The site on Bud emergence protein 1 poses a problem of mixed chemistry. Aromatic rings, which want nonpolar cover, lie beside a loop crowded with acidic and basic side chains, which want water or polar partners. A nanobody has to serve both within a small area. All the structures and binding effects described here come from computation, and none has been measured.

Target sequence: GPLGSLYAIVLYDFKAEKADELTTYVGENLFICAHHNCEWFIAKPIGRLGGPGLVPVGFVSIIDIATGYATGNDVIEDIKSVNLPTVQEWKSNIARYKASNISLGSVE

Starting nanobody: EVQLVESGGGLVQAGGSLGLSCSASGLPNPPIRMGWYRQAPGKQREFVARIALDGSTEYADTVKGRFTISRDNAKNTVYLQMNSLKPEDTAVYYCSSLTLRDDEYWGQGTLVTVSS

In silico complex, binder last:
Amino acid sequence: GPLGSLYAIVLYDFKAEKADELTTYVGENLFICAHHNCEWFIAKPIGRLGGPGLVPVGFVSIIDIATGYATGNDVIEDIKSVNLPTVQEWKSNIARYKASNISLGSVE
Amino acid sequence: EVQLVESGGGLVQAGGSLGLSCSASGLPNPPIRMGWYRQAPGKQREFVARIALDGSTEYADTVKGRFTISRDNAKNTVYLQMNSLKPEDTAVYYCSSLTLRDDEYWGQGTLVTVSS
Repeated sequence: GPLGSLYAIVLYDFKAEKADELTTYVGENLFICAHHNCEWFIAKPIGRLGGPGLVPVGFVSIIDIATGYATGNDVIEDIKSVNLPTVQEWKSNIARYKASNISLGSVE
Repeated sequence: EVQLVESGGGLVQAGGSLGLSCSASGLPNPPIRMGWYRQAPGKQREFVARIALDGSTEYADTVKGRFTISRDNAKNTVYLQMNSLKPEDTAVYYCSSLTLRDDEYWGQGTLVTVSS
């Protein structure tokens, strides 16, 4: 089926410790593209350059676009609600897009 | 190097109060959980209290209503306010920290002695 995405706000500063991680700052808005074992999100900052990269799920709050407030759901519920892909599914879709003429940056 | 350093231990009369603190250094990100355990002479180490990054808390039944845990995320410091102390609270108190990568760190402990 079609692959979804989520929006999040950063709750705590996160300092990247590995090359595939994304440093984020409290109050930032993120576009969420994928998850790894419901423990990490692949995220891209909104309003600045950077990413995509990994951020811990516990450092962000998923935003319900319709209300503008935090969903308040368990992270698994939010992932299922939009069919958020796994990292592997997301990478597979990027490979197909690259083969068709689109590059998505450094996280592959 | 990650270091957890406890302070605030000492001798106190039964019914008294004592505050412990523990500072964590060498962590690039705040621990997802910090807590206190204690070990009395000749006994196994036991859970006392823990606090998550979001502020939620958990206490051992033996200390509920008497002890209060809190944390200062900016300082990576956890506190334990101990009120209505009993001789049974006499122990070495250890600070613990769990990182977002599931690494667990422990302090060297601070001694609390509650005399009758």

Numbering runs sequentially along each chain and follows no antibody scheme. The target offers Tyr12, Phe14, Trp40, Pro56 and Phe59 as nonpolar surface, with Lys15, Glu17, Lys18 and Glu21 on the charged loop. The nanobody meets them with Pro28, Asn29 and Pro30 in CDR1, Leu53 in CDR2, and Leu100 and Arg101 in CDR3. Every mutation is in the nanobody, and each mutant is built from and compared with the best design so far, initially the starting sequence.

N29Q makes the modelled interaction much weaker. Asn29 lies against the target's Phe14 and Phe59 while hydrogen bonding to Glu17 and the backbone of Lys15. Glutamine keeps the amide but carries it one methylene farther out, probably beyond those partners, and no reliable binding geometry emerges.

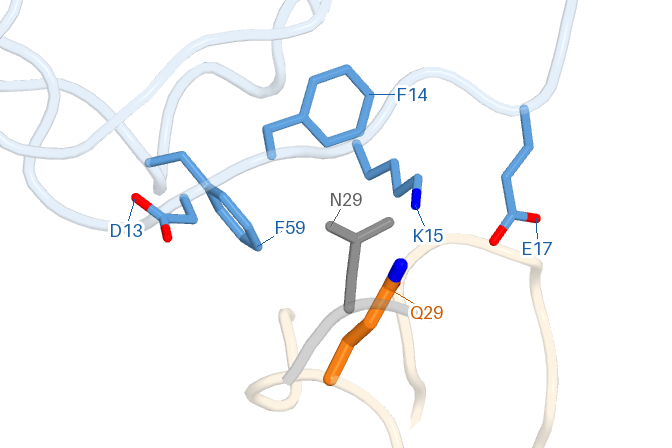
N29Q beside target Phe14, Lys15, Glu17 and Phe59, with the old side chain in gray, the new one in orange and target residues in blue. Dashes in these pictures mark polar contacts in a single prediction; the text goes by what most predictions agree on, which may be fewer bonds.

P28I leaves the modelled interaction essentially unchanged. Pro28 rests on the target's Glu17, and isoleucine keeps that contact while also reaching Lys15. The extra touch on a flexible lysine seems to be worth little here, and proline stays.

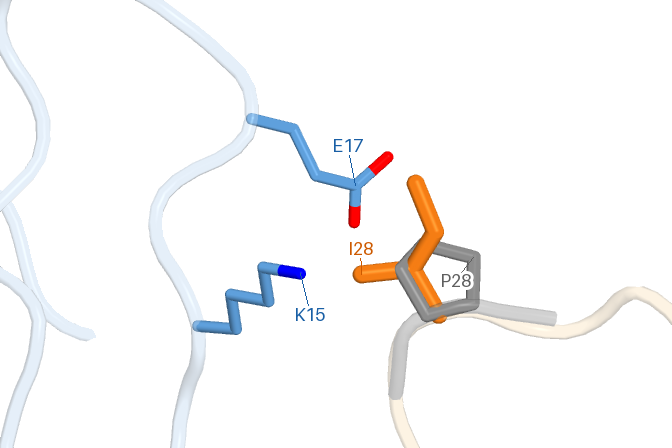
P28I with target Lys15 and Glu17.

With N29K, the modelled interaction weakens sharply. A positive charge near the target's Glu17 sounds attractive, but lysine is long and cannot reproduce the hydrogen bonding of asparagine's compact amide. The complex has no trustworthy arrangement.

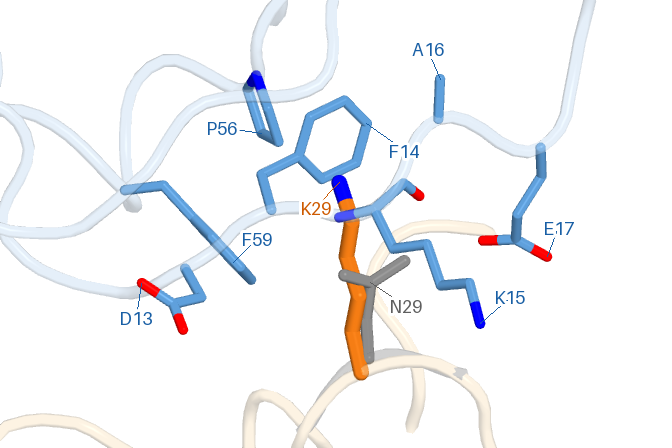
N29K, overlaid on the earlier design's pose, near target Phe14, Lys15, Glu17 and Phe59.

D54M gives a weaker modelled interaction. Asp54, in CDR2, only grazes the target's Tyr12, and with methionine the nanobody's placement becomes uncertain. So slight a contact does not explain the loss, though a small polar residue may suit this part of the loop.

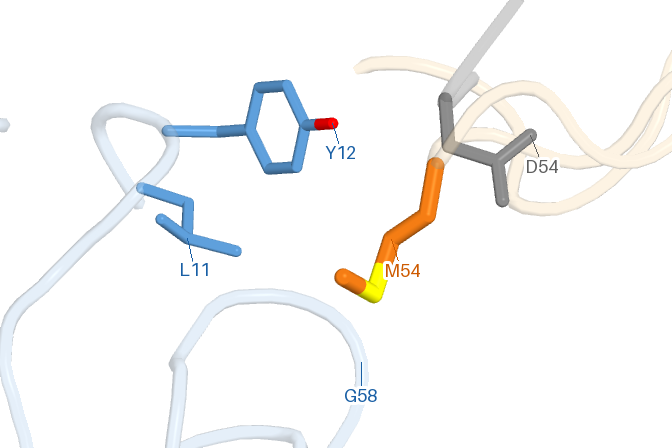
D54M near target Leu11, Tyr12 and Gly58.

Under I32W, the modelled interaction becomes far weaker. Ile32, in CDR1, has no persistent contact with the target, yet tryptophan leaves the complex poorly defined. An indirect effect is likely, perhaps a change in how the loop presents Asn29 and Pro30.

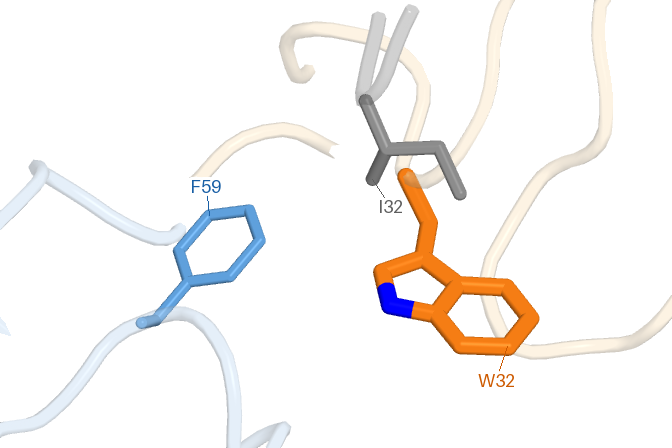
I32W with target Phe59.

N29M weakens the modelled interaction greatly. Methionine could in principle cover the target's Phe14 and Phe59, but it cannot replace the hydrogen bonds to Glu17 and the Lys15 backbone. No convincing complex forms, suggesting that nonpolar surface is not enough here.

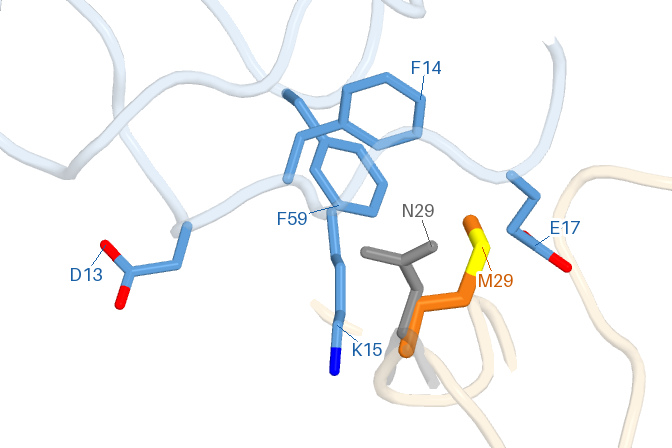
N29M, superimposed on the earlier design's pose, beside target Phe14, Lys15, Glu17 and Phe59.

For I32M, the modelled interaction is much weaker, and the docking is unreliable. There is no steady target contact to lose at this position. Methionine is close to isoleucine in volume, so bulk alone is an unlikely cause, and shape or rigidity may matter.

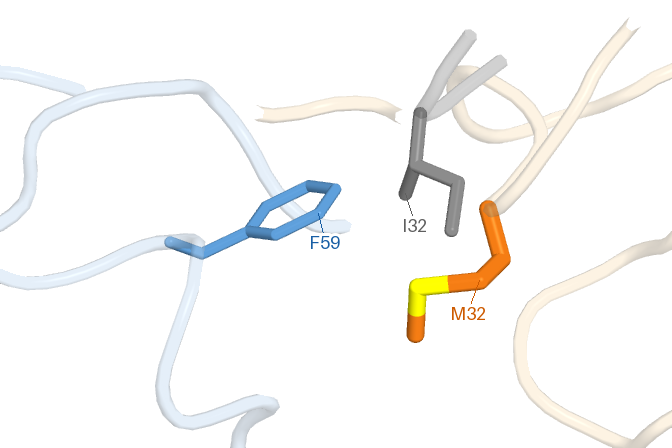
I32M with target Phe59.

N29R produces a far weaker modelled interaction. Arginine has hydrogen bond donors to spare, but they sit at the end of a long chain, whereas Asn29 meets the target's Lys15 backbone and Glu17 at close range. The nanobody finds no settled position.

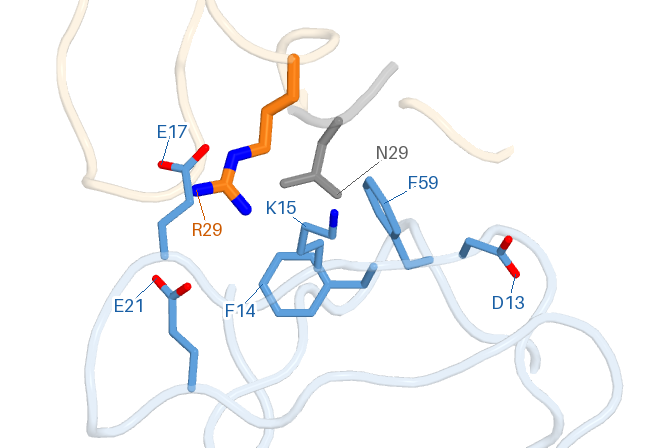
N29R among target Phe14, Lys15, Glu17, Glu21 and Phe59.

N29V brings a large drop in the strength of the modelled interaction, with no dependable binding mode. Valine is roughly the size of asparagine, but it is branched near the backbone and its side chain cannot hydrogen bond. Compactness alone apparently does not satisfy the target's loop.

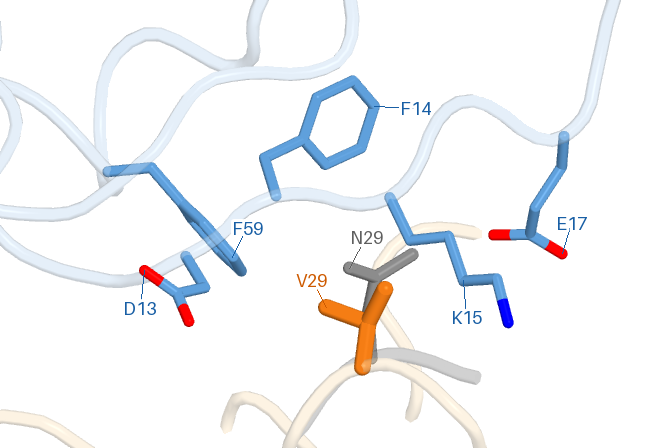
N29V, placed on the earlier design's pose, near target Phe14, Lys15, Glu17 and Phe59.

With I32L, the modelled interaction gets weaker, though less severely than with tryptophan or methionine. Merely moving a methyl branch makes the complex uncertain. Target contacts offer no explanation, but all three replacements lack isoleucine's beta branch, which may help hold CDR1 in shape.

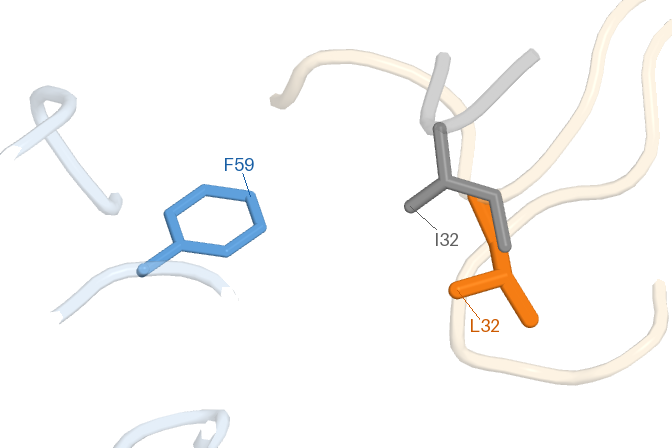
I32L with target Phe59.

L100W weakens the modelled interaction. Leu100 nestles among the target's Phe14, Trp40 and Phe59, an aliphatic side chain well suited to a cluster of rings. A large, rigid indole probably does not fit that space, and the mutant cannot be placed with confidence.

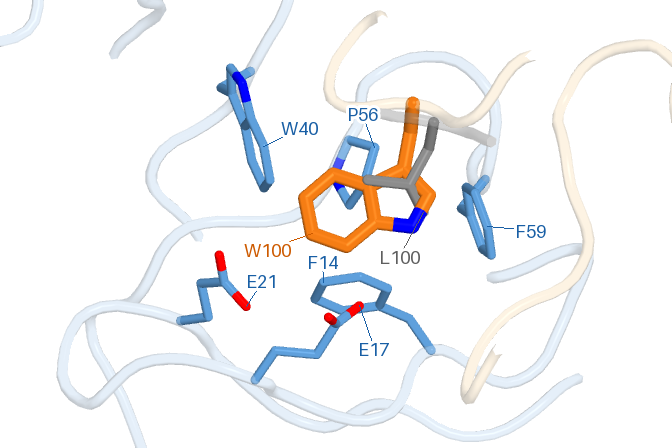
L100W among target Phe14, Trp40, Pro56 and Phe59.

L53A leaves the modelled interaction much weaker. Leu53 spans the target's Tyr12 and Phe59, and alanine's methyl group is presumably too short to cover them. Without that nonpolar support from CDR2, no clear binding geometry remains.

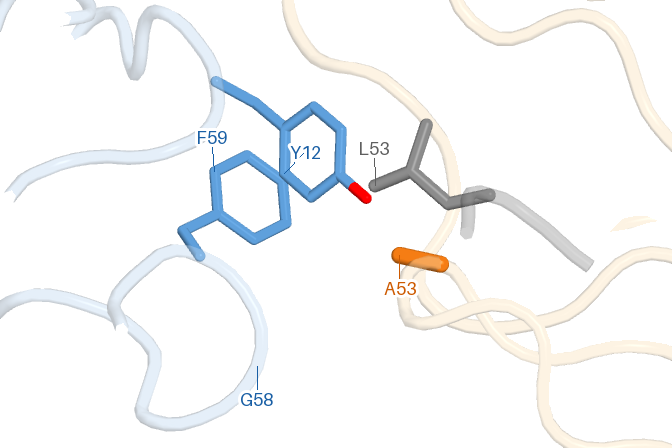
L53A beside target Tyr12, Gly58 and Phe59.

On N29H, the modelled interaction weakens markedly. Histidine can donate and accept hydrogen bonds, but its ring is bulkier than an amide, and the docking becomes doubtful. The space between the target's phenylalanines and the Lys15 backbone appears to demand both asparagine's size and its polar geometry.

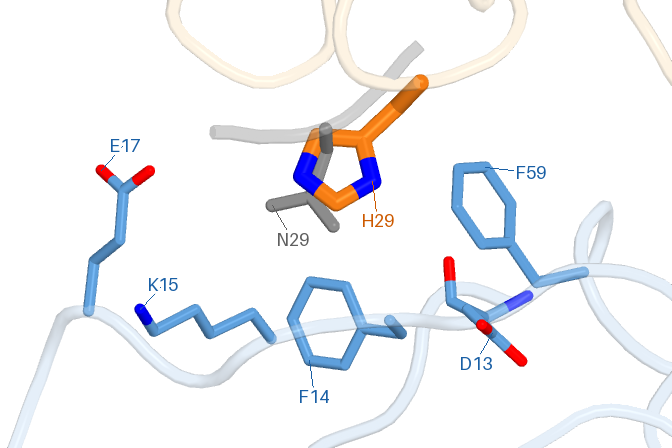
N29H near target Phe14, Lys15, Glu17 and Phe59.

D103R makes the modelled interaction stronger. Asp103, in CDR3, has no lasting contact with the target, whereas arginine forms a salt bridge with Glu17. Replacing a negative charge with a long, positive side chain plausibly suits this acidic part of the loop. This mutant becomes the best design so far.

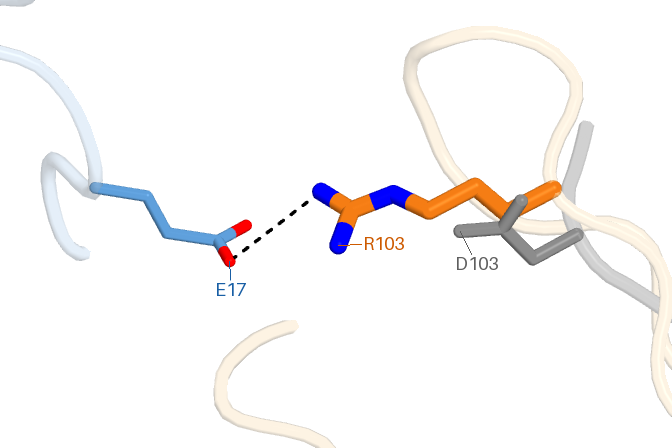
D103R with target Glu17.

L53V+D54E gives a much weaker modelled interaction. In the best design so far, Leu53 covers the target's Tyr12 and Phe59 and makes a backbone hydrogen bond to Tyr12. Valine keeps the Tyr12 contacts but loses Phe59, while Glu54, like Asp54, only brushes Tyr12. Farther away, the salt bridge from Arg103 to target Glu17 disappears, as does Asn29's packing against target Lys15. The shortening at position 53 echoes the alanine result, but the two mutations cannot be separated.

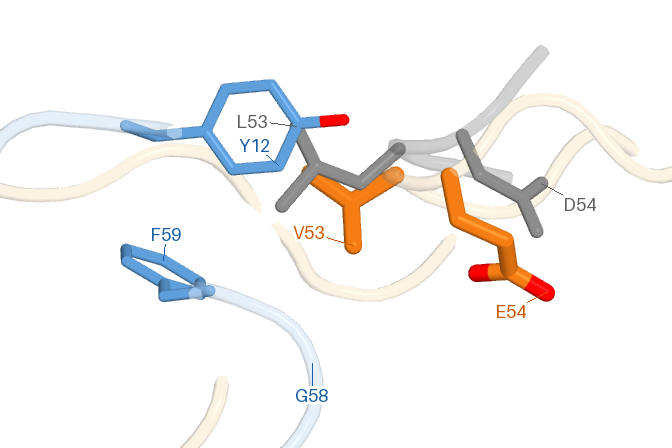
L53V+D54E near target Tyr12, Gly58 and Phe59.

With P28I+D54N, the modelled interaction gets stronger. Ile28 adds the target's Lys15 to the existing Glu17 contact, although Asn29 stops packing on that lysine. Asn54 skims target Tyr12 just as aspartate does, but without the charge. P28I alone was neutral before Arg103 was present, and D54N is untested alone, so the gain belongs to the pair and the contacts do not clearly explain it. Both mutations join D103R in the best design so far.

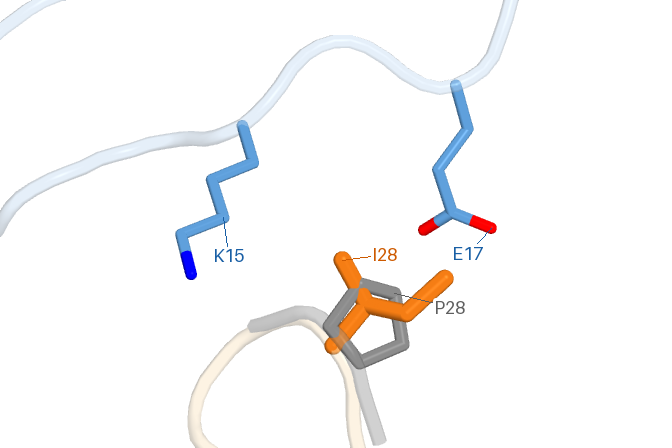
P28I with target Lys15 and Glu17.

R101H strengthens the modelled interaction. Arg101 lies on the target's Glu17 and Trp40 and forms salt bridges with Glu17 and Glu21, but it also brings positive charge close to Lys18. Histidine keeps the packing, hydrogen bonds to Glu21 and now rests against Lys18. Relief of that repulsion by a mostly neutral ring may outweigh the lost salt bridges, especially with Arg103 already pairing with Glu17. His101 is carried forward.

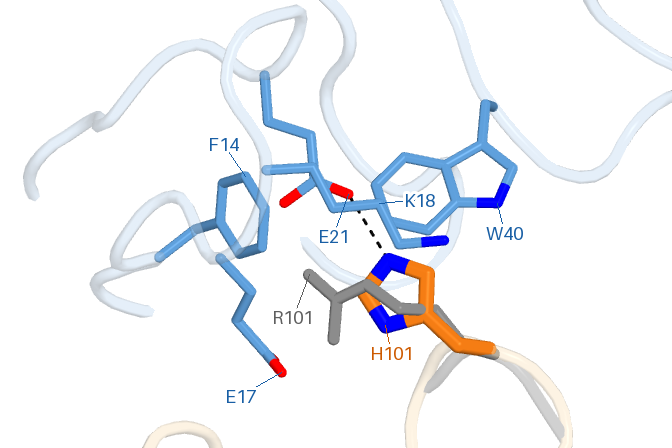
R101H among target Glu17, Lys18, Glu21 and Trp40.

N29T+L100M makes the modelled interaction far weaker, and no credible complex results. Threonine replaces the amide that engages the target's Lys15 backbone and Glu17, while flexible methionine replaces a leucine now seated against target Pro56 as well as Phe14, Trp40 and Phe59. The earlier mutants cast suspicion on position 29, but neither mutation is isolated here.

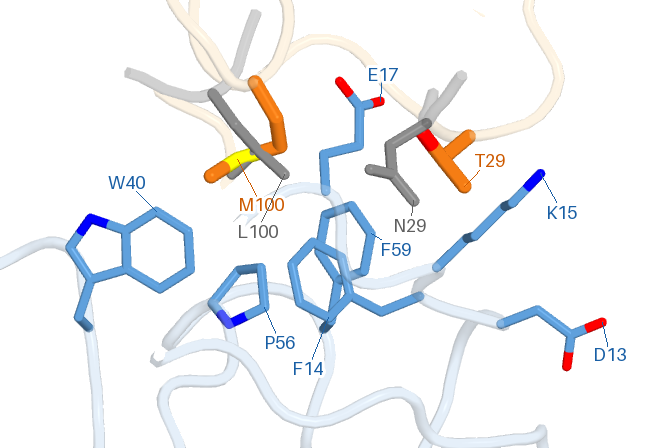
N29T+L100M near target Phe14, Lys15, Glu17, Trp40, Pro56 and Phe59.

After L53I, the modelled interaction is about as strong as before. Isoleucine preserves both the packing on the target's Tyr12 and Phe59 and the backbone hydrogen bond to Tyr12. Either isomer seems long enough to reach both rings, and leucine is retained.

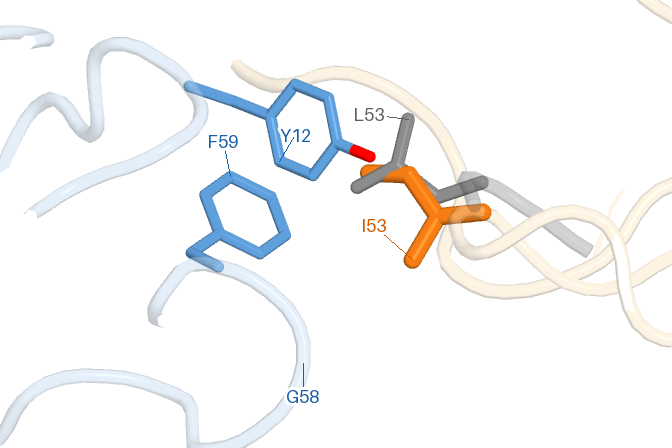
L53I beside target Tyr12, Gly58 and Phe59.

The best design overall carries P28I+D54N+R101H+D103R. Its modelled interaction is much stronger than that of the starting nanobody, although confidence in the predicted interface is only moderate.

Final nanobody: EVQLVESGGGLVQAGGSLGLSCSASGLINPPIRMGWYRQAPGKQREFVARIALNGSTEYADTVKGRFTISRDNAKNTVYLQMNSLKPEDTAVYYCSSLTLHDREYWGQGTLVTVSS

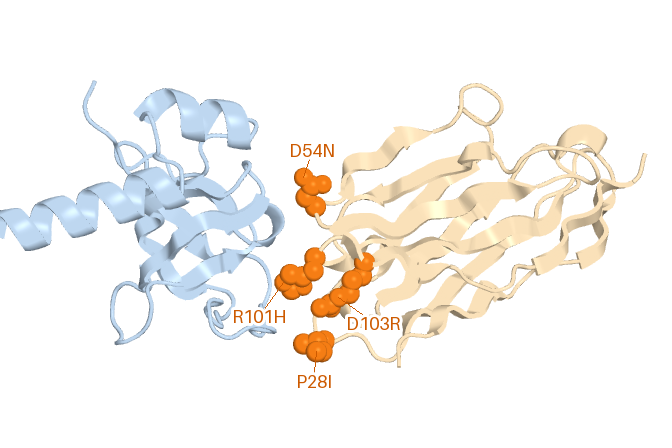
The whole final complex, with the target in pale blue, the nanobody in pale orange and the side chains that differ from the start as orange spheres.

The predictions favor a binder that covers this target's aromatic surface with closely fitting aliphatic side chains. That means leucine at 100 against Phe14, Trp40, Pro56 and Phe59, leucine or isoleucine at 53 across Tyr12 and Phe59, and the unchanged Pro30 on Phe59. Position 29 needs asparagine, which packs on the phenylalanines while hydrogen bonding to Glu17 and the Lys15 backbone. Isoleucine is preferred at 32, despite making no steady contact.

Along the target's charged loop, the predictions favor careful placement of charge: arginine at 103 to pair with Glu17, and histidine at 101 to meet Glu21 while lying beside Lys18. Isoleucine at 28 and asparagine at 54 are favored as a pair. The changes to avoid are replacing the binder's Asn29 or Ile32, shortening position 53, and putting tryptophan at 100 or methionine at 54. Positive charge close to the target's Lys18 is probably best avoided too.